Notes on a minibinder for HutD

The target is the HutD protein from Bacillota, or possibly one domain of it. The site is a surface made mostly of strands, with aromatic and charged side chains among exposed backbone groups.

Target sequence: MDYKIVKSEDFVVTQWSGGNTTQFVIYPEDSTLSKRDFDWRISSASFTTSSSQFSDFSGFQRYLLPLQGELFVEHENLYKRTLFPYDVEYFYGKWTTKSNNSLDCIDFNFIVREDLQANLAILKEDDLYAPKKTGKLILYSKENSVIQISETEESNINLDAESLLIIVEEEILNCIKIIQCGSPVIICEVN

Starting 64-residue binder: MTFKEAIKILDKEYDEPYALTPDPDNSDDVYKIYQIIFKKGDKLLLLQLNNGRVKMEPIEKAEK

A model of the two together, with the target as the first chain:
Amino acid sequence: MDYKIVKSEDFVVTQWSGGNTTQFVIYPEDSTLSKRDFDWRISSASFTTSSSQFSDFSGFQRYLLPLQGELFVEHENLYKRTLFPYDVEYFYGKWTTKSNNSLDCIDFNFIVREDLQANLAILKEDDLYAPKKTGKLILYSKENSVIQISETEESNINLDAESLLIIVEEEILNCIKIIQCGSPVIICEVN
Amino acid sequence: MTFKEAIKILDKEYDEPYALTPDPDNSDDVYKIYQIIFKKGDKLLLLQLNNGRVKMEPIEKAEK
């Protein structure tokens, strides 16, 4: 099991009319948001305005959650939800979606091609996560955490607050365990 | 209550899934998120499984 840690200094930050977006990772590395030629992307946004219209992301599935503050999401002709911190909204990028947010809102976005298998889970201290397939696991938390990626304590990883842990699995392996965390740990799986 | 048990109960009380139905082949993976929105008349109920935790949340239809 190979892994790497991406520190916040390596993230790409983009300013837009309603706030700022931090791109944690995009895959493949040479793909871009504007070309829509990525397989999956993880990002976080902060806001200077209280409303947004989402871009069309046809061909993608999406996971959205606030890390702090509140999100009010409306999918045209379908339903609307109020999201509190760590409430996960799963939806399709082809839907017409708008949102309102509290001004202190910071969100987390996981956007994946529809033809890939993906999952997003919220883990608390002592939780286990069992990937079903080989692929990539991406972990993030607002606070420091200790992650066990094998059955031995020698494999424990100290994940600094707001850093990204990327794990590549070539065979279906052991559970991931949250030994300790200051805030919930988000794990994204893509296969 | 398990996710499968919740689905059986809600299938009897609600008309049918409304918007988003997870892939049935993933229903055996209790550690992945599954989400179903049930409808009865104008009422919607979100059933969500996230890493073994089941959430039921009343939600509202969006205006047309």

All structures and effects on binding here are computed estimates, not measurements. At the start, binder I37, L46 and I59 rest against target Y79 or R81, while binder Q35, Q48, N50 and N51 hydrogen-bond to the target backbone. Every change is to the binder, and each design is compared with the working design, the best so far.

1. Y34Q+K61F. The model says this pair strengthens the interface. Position 34 has no stable target contact as either residue, and F61, like K61, only grazes target L78, Y79 and K80. Nearby, binder A62 gains contact with target L78, and binder E63 gains a backbone hydrogen bond to target E74 and a salt bridge to K80. The benefit may be indirect. Both changes carry forward.

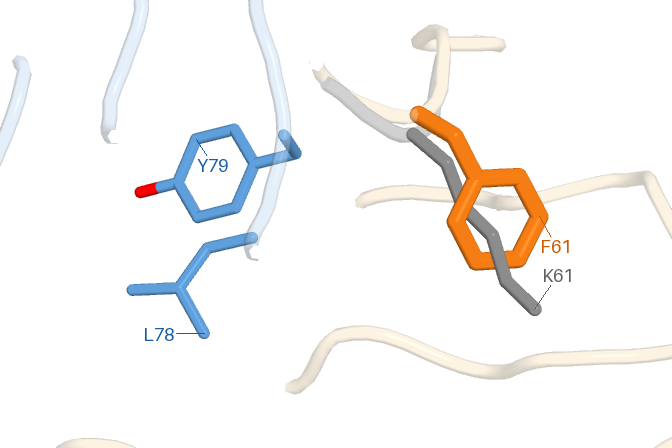
K61F near target L78 and Y79, with the old side chain gray, the new one orange and target residues blue. Throughout, dashed lines are the polar contacts of just the one model drawn; the text goes by what most predictions agree on, which may be fewer bonds.

2. Y31A+L44I. This variant is predicted to reduce affinity sharply. Y31 lies against target Y129 and A130 and hydrogen-bonds through its backbone to target N119, while L44 only brushes target L78 and Y79. The variant cannot be placed reliably, so there are no new contacts to show which change is responsible.

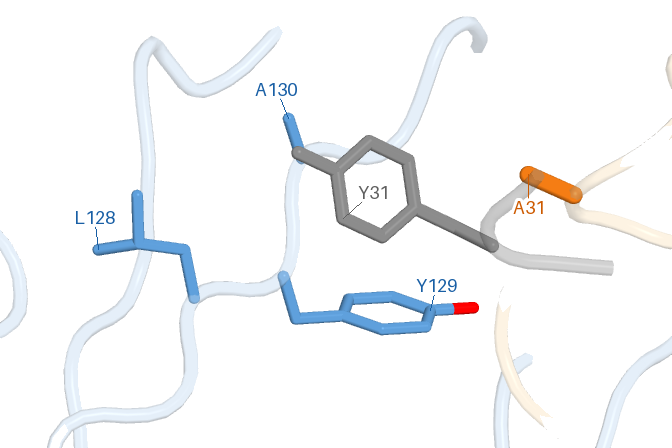
Y31A, overlaid on the earlier pose, near target L128, Y129 and A130.

3. Y18S+L20I. Per the model, this pair probably impairs recognition severely. In the working design, Y18 sits against target W95, and L20 against target Y90, Y92 and W95. Again no dependable pose emerges. Removing a ring and adding a beta-branched side chain may spoil the first strand's fit to this aromatic patch.

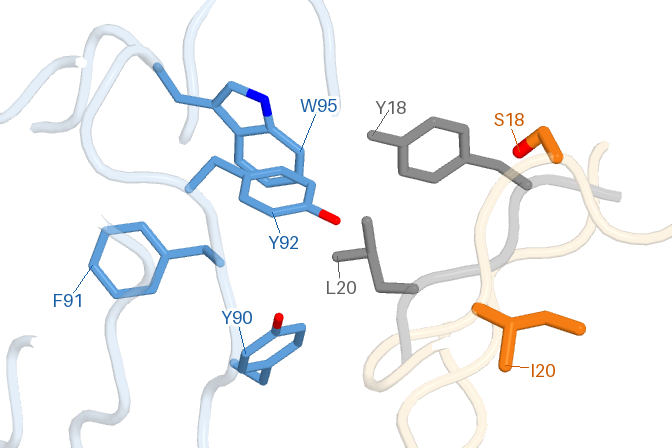
Y18S+L20I, overlaid on the earlier pose, near target Y90, F91, Y92 and W95.

4. E57D+A62E. For predicted binding, this pair is strongly detrimental. The shorter D57 keeps the salt bridge to target R81. A62, a loop residue nestled against target E74, L78 and Y79, loses its backbone hydrogen bond with L78 on becoming glutamate and brings a negative charge close to E74. Repulsion and crowding plausibly contribute.

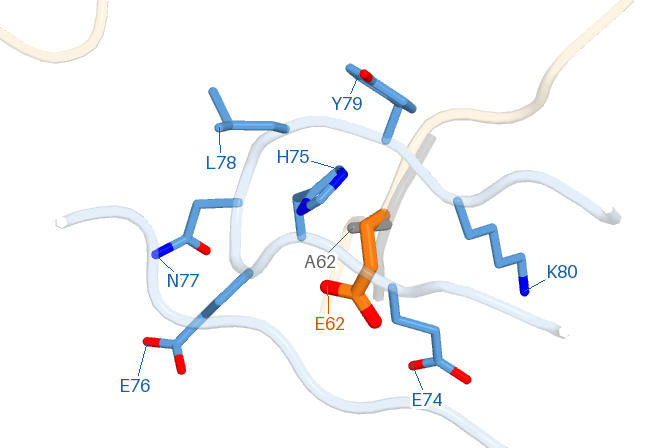
A62E beside target E74, H75, L78 and Y79.

5. Y18L+F61K. The model says these changes strengthen the interface. L18 keeps the contact with target W95, and the restored K61 remains marginal. Binder Q35 gains a hydrogen bond to target Y79, and binder L44 settles against that ring, which may outweigh losing the contacts gained in design 1. This becomes the working design, carrying Y18L+Y34Q.

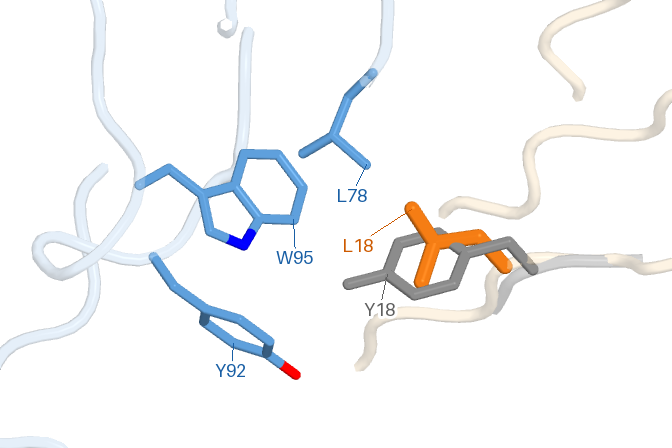
Y18L near target L78, Y92 and W95.

6. E57D+I59M. In the modelled complex, this variant greatly reduces affinity. D57 still pairs with target R81, and M59 covers target Y79 and R81 as isoleucine does. However, the pose shifts, and binder L18 and L20 leave target W95 and Y90, respectively. Keeping the local contacts with side chains of different reach may displace the rest of the binder.

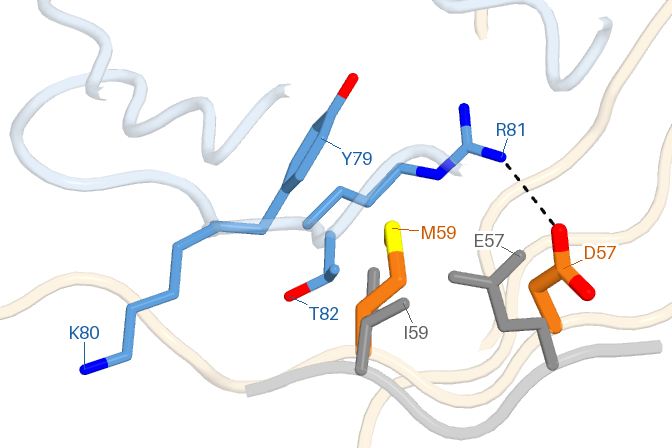
E57D+I59M beside target Y79, K80, R81 and T82.

7. L20Y+N51L. Per the model, recognition probably suffers badly. L20 fits against target Y90, F91, Y92 and W95, whereas the larger tyrosine only skims Y92. In a binder loop, L51 keeps contact with target A121 and L123 and adds D127 and Y129, but cannot make asparagine's hydrogen bond to the target L128 backbone. Either loss could matter.

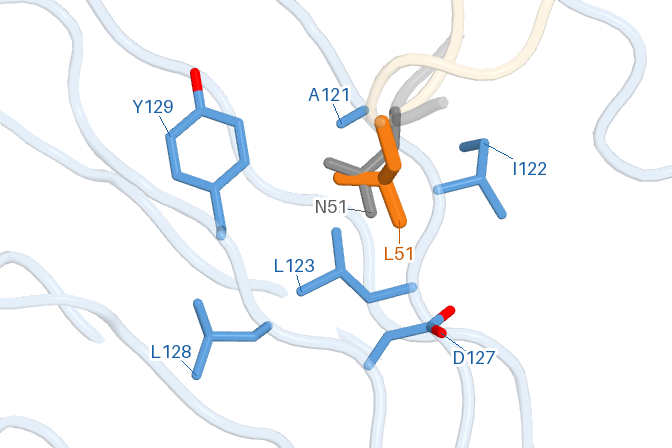
N51L among target A121, L123, D127, L128 and Y129.

8. D29Y+E63T. For binding to the target, this pair is computed to be highly detrimental. Loop residue D29 touches target K132, where a negative charge should be welcome, but tyrosine finds no lasting partner. Position 63 stays peripheral. Binder K32 also loses its hydrogen bond to target N191, suggesting a disturbed loop.

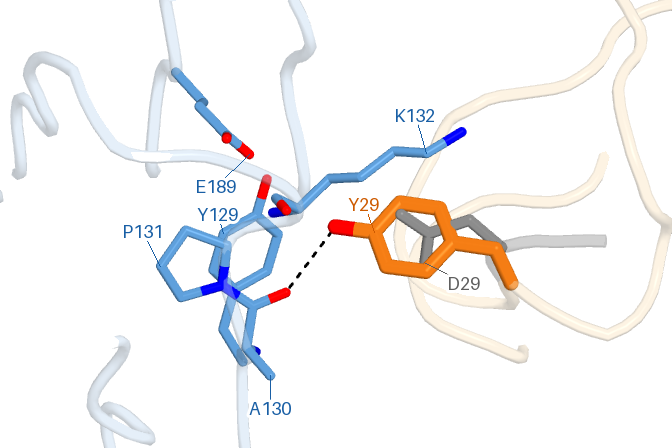
D29Y near target Y129, A130, P131, K132 and E189.

9. D23E+D29E. The model says this pair weakens the interface. Both loop residues keep their charge and grow by one methylene. Position 23 loses its salt bridge to target K133, and position 29 now scarcely reaches target K132. In this pose, side-chain length seems to matter even when charge is preserved.

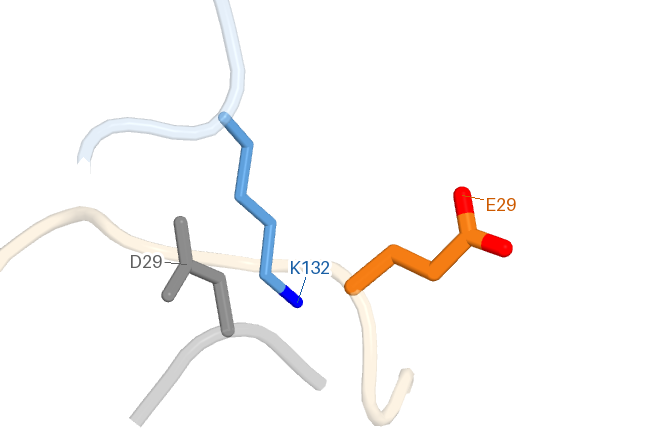
D29E beside target K132.

10. L18E+Y31R. This variant is expected to reduce affinity. E18 gives up leucine's contact with target W95. R31 keeps the backbone hydrogen bond to target N119, adds a bond to the A130 backbone and trades contact with Y129 for K132. Binder L20 leaves target Y90 and Y92, so the loop's gains may not cover the losses at the aromatic patch.

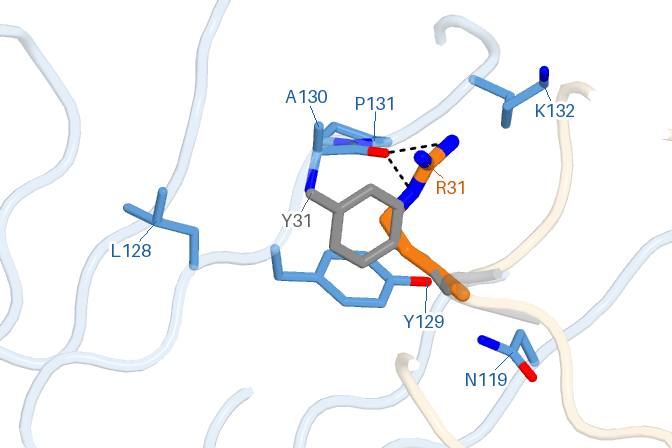
Y31R near target N119, Y129, A130 and K132.

11. K55R+E63K. Per the model, these changes probably impair recognition greatly. On the fourth strand, R55 keeps lysine's salt bridge to target D87 and its proximity to the positive target R81. K63 only grazes target E74 and N77. Contacts with target W95, A118 and K132 disappear elsewhere, but the local contacts do not explain so large a drop.

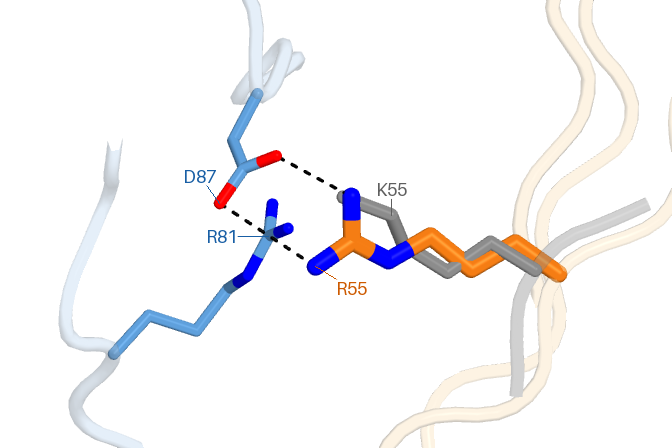
K55R beside target R81 and D87.

12. T21V+K32L. For predicted binding, this pair is very detrimental. V21 sits more firmly on target Y90 than threonine does. L32, however, loses lysine's contact with target N119 and its hydrogen bond to N191, and binder P22 leaves target Y90 and A118. The added nonpolar contact apparently cannot compensate.

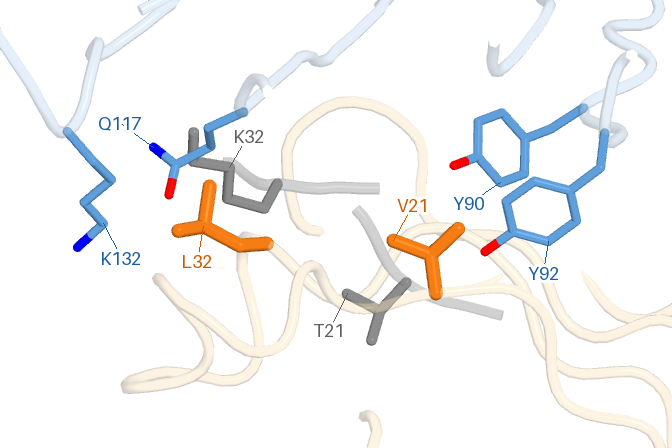
T21V+K32L near target Y90, Y92, Q117 and K132, with the old binder overlaid on the new pose.

13. L46W+I59Q. The model says this pair weakens the interface substantially. On the third strand, W46 reaches target Y79 as well as R81, while Q59 keeps R81 but loses Y79. Binder P24 gains contacts with target D115, L116 and Q117 as other loop contacts vanish. Extra bulk beside a newly polar residue may unseat the binder.

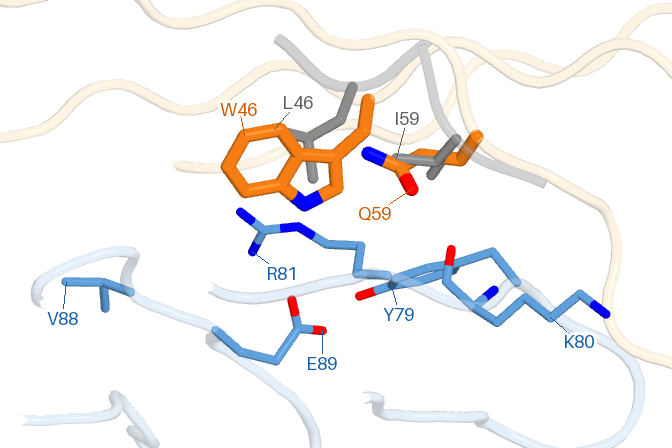
L46W+I59Q near target Y79, R81, V88 and E89.

14. Y31S+I37V. In the modelled complex, this variant enhances affinity. S31 gives up tyrosine's contacts with target N119, Y129 and A130, while the smaller V37 stays on target Y79. The first strand finds new partners: binder L18 moves from target W95 to L78, binder A19 takes up W95, and binder T21 replaces L20 on target Y90. This reseating may explain the gain, though neither change is tested alone. Both join the working design.

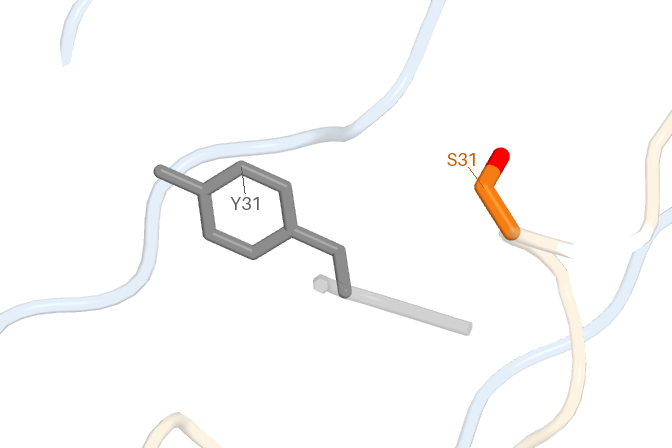
Y31S, with the old binder overlaid on the new pose and no target residue near enough to draw.

15. Q34P+E63K. Per the model, this pair probably impairs recognition severely. In the working design, Q34 now hydrogen-bonds to target Y63 and the A118 backbone. Proline touches target Y63 and Y90 but makes neither bond, and generally suits strands poorly. Reversing the charge of binder E63 removes its renewed salt bridge to target K80, and its backbone hydrogen bond to target E74 also goes.

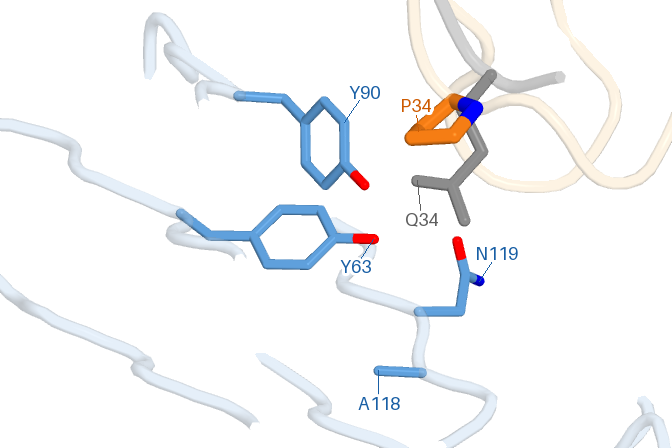
Q34P among target Y63, Y90, A118 and N119.

16. E57T+K64I. For predicted binding, this pair is roughly neutral. T57 loses the salt bridge to target R81. The terminal I64, unlike the loosely placed lysine, lies against target E74, E76 and K98 and makes backbone hydrogen bonds with E74 and N77. Binder N50 and N51 lose some contacts, so gains and losses may cancel. The working design stays.

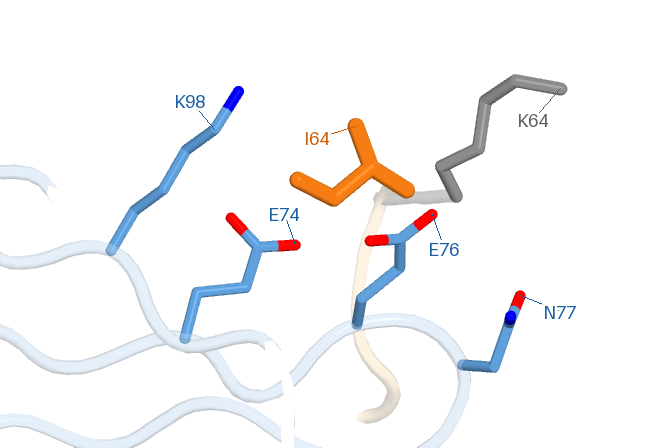
K64I near target E74, E76, N77 and K98.

17. L18W+Q35L. The model says these changes greatly weaken the interface. W18 reaches target Y79 and W95 as well as L78. L35 touches target Y90 but loses glutamine's hydrogen bond to its backbone. Binder L20 returns to the aromatic patch in place of A19 and T21. The lost bond, the added bulk or both may be responsible.

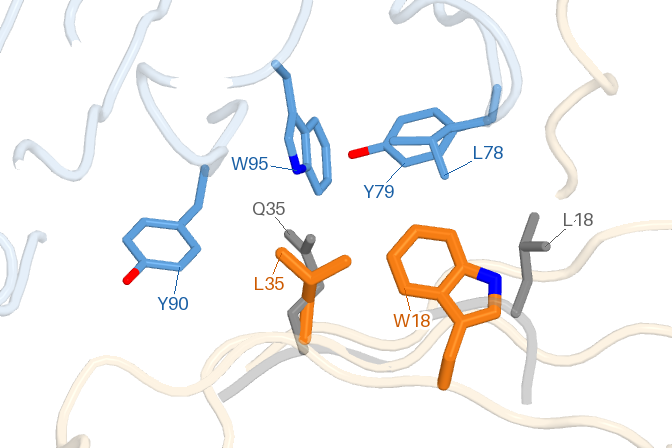
L18W+Q35L near target L78, Y79, Y90 and W95, with the old binder overlaid on the new pose.

The best overall is design 14, which carries Y18L+Y31S+Y34Q+I37V. Its predicted binding ranks far above that of the start, and its interface is modelled with confidence.

Final binder: MTFKEAIKILDKEYDEPLALTPDPDNSDDVSKIQQIVFKKGDKLLLLQLNNGRVKMEPIEKAEK

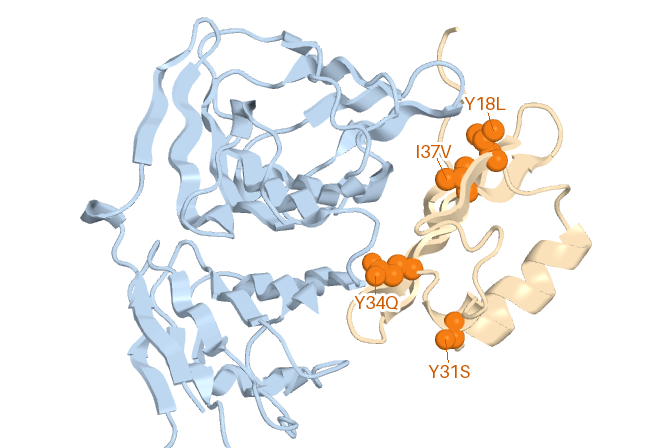
The final complex, with the target pale blue, the binder pale orange and side chains that differ from the start as orange spheres.

The predictions favor a binder that covers the target's exposed rings with modestly sized, mostly nonpolar side chains. Binder V37, L44, L46 and I59 cover target Y79 and R81, while binder A19, T21 and P22 meet target Y90, Y92 and W95. Leucine is the preferred residue tried at binder position 18, and alanine at 62 fits where the backbone pairs with target L78. Binder position 31 needs no ring.

Around this packing, the predictions favor amides at binder positions 34, 35, 48, 50 and 51, which hydrogen-bond to the target backbone. Binder R53 and K55 pair with target D127 and D87, and binder E60 and E63 with target K80. The bridge from binder E57 to target R81 appears dispensable, at least alongside K64I.

Because the changes come in pairs, the cautions are tentative. The predictions disfavor designs with tryptophan at binder position 18 or 46, tyrosine at 20, aspartate at 57, an acid at 62, or replacement of I59 or E63. They also disfavor trading the amides at 34, 35 or 51 for proline or leucine, which keep contact with the target but lose the hydrogen bonds.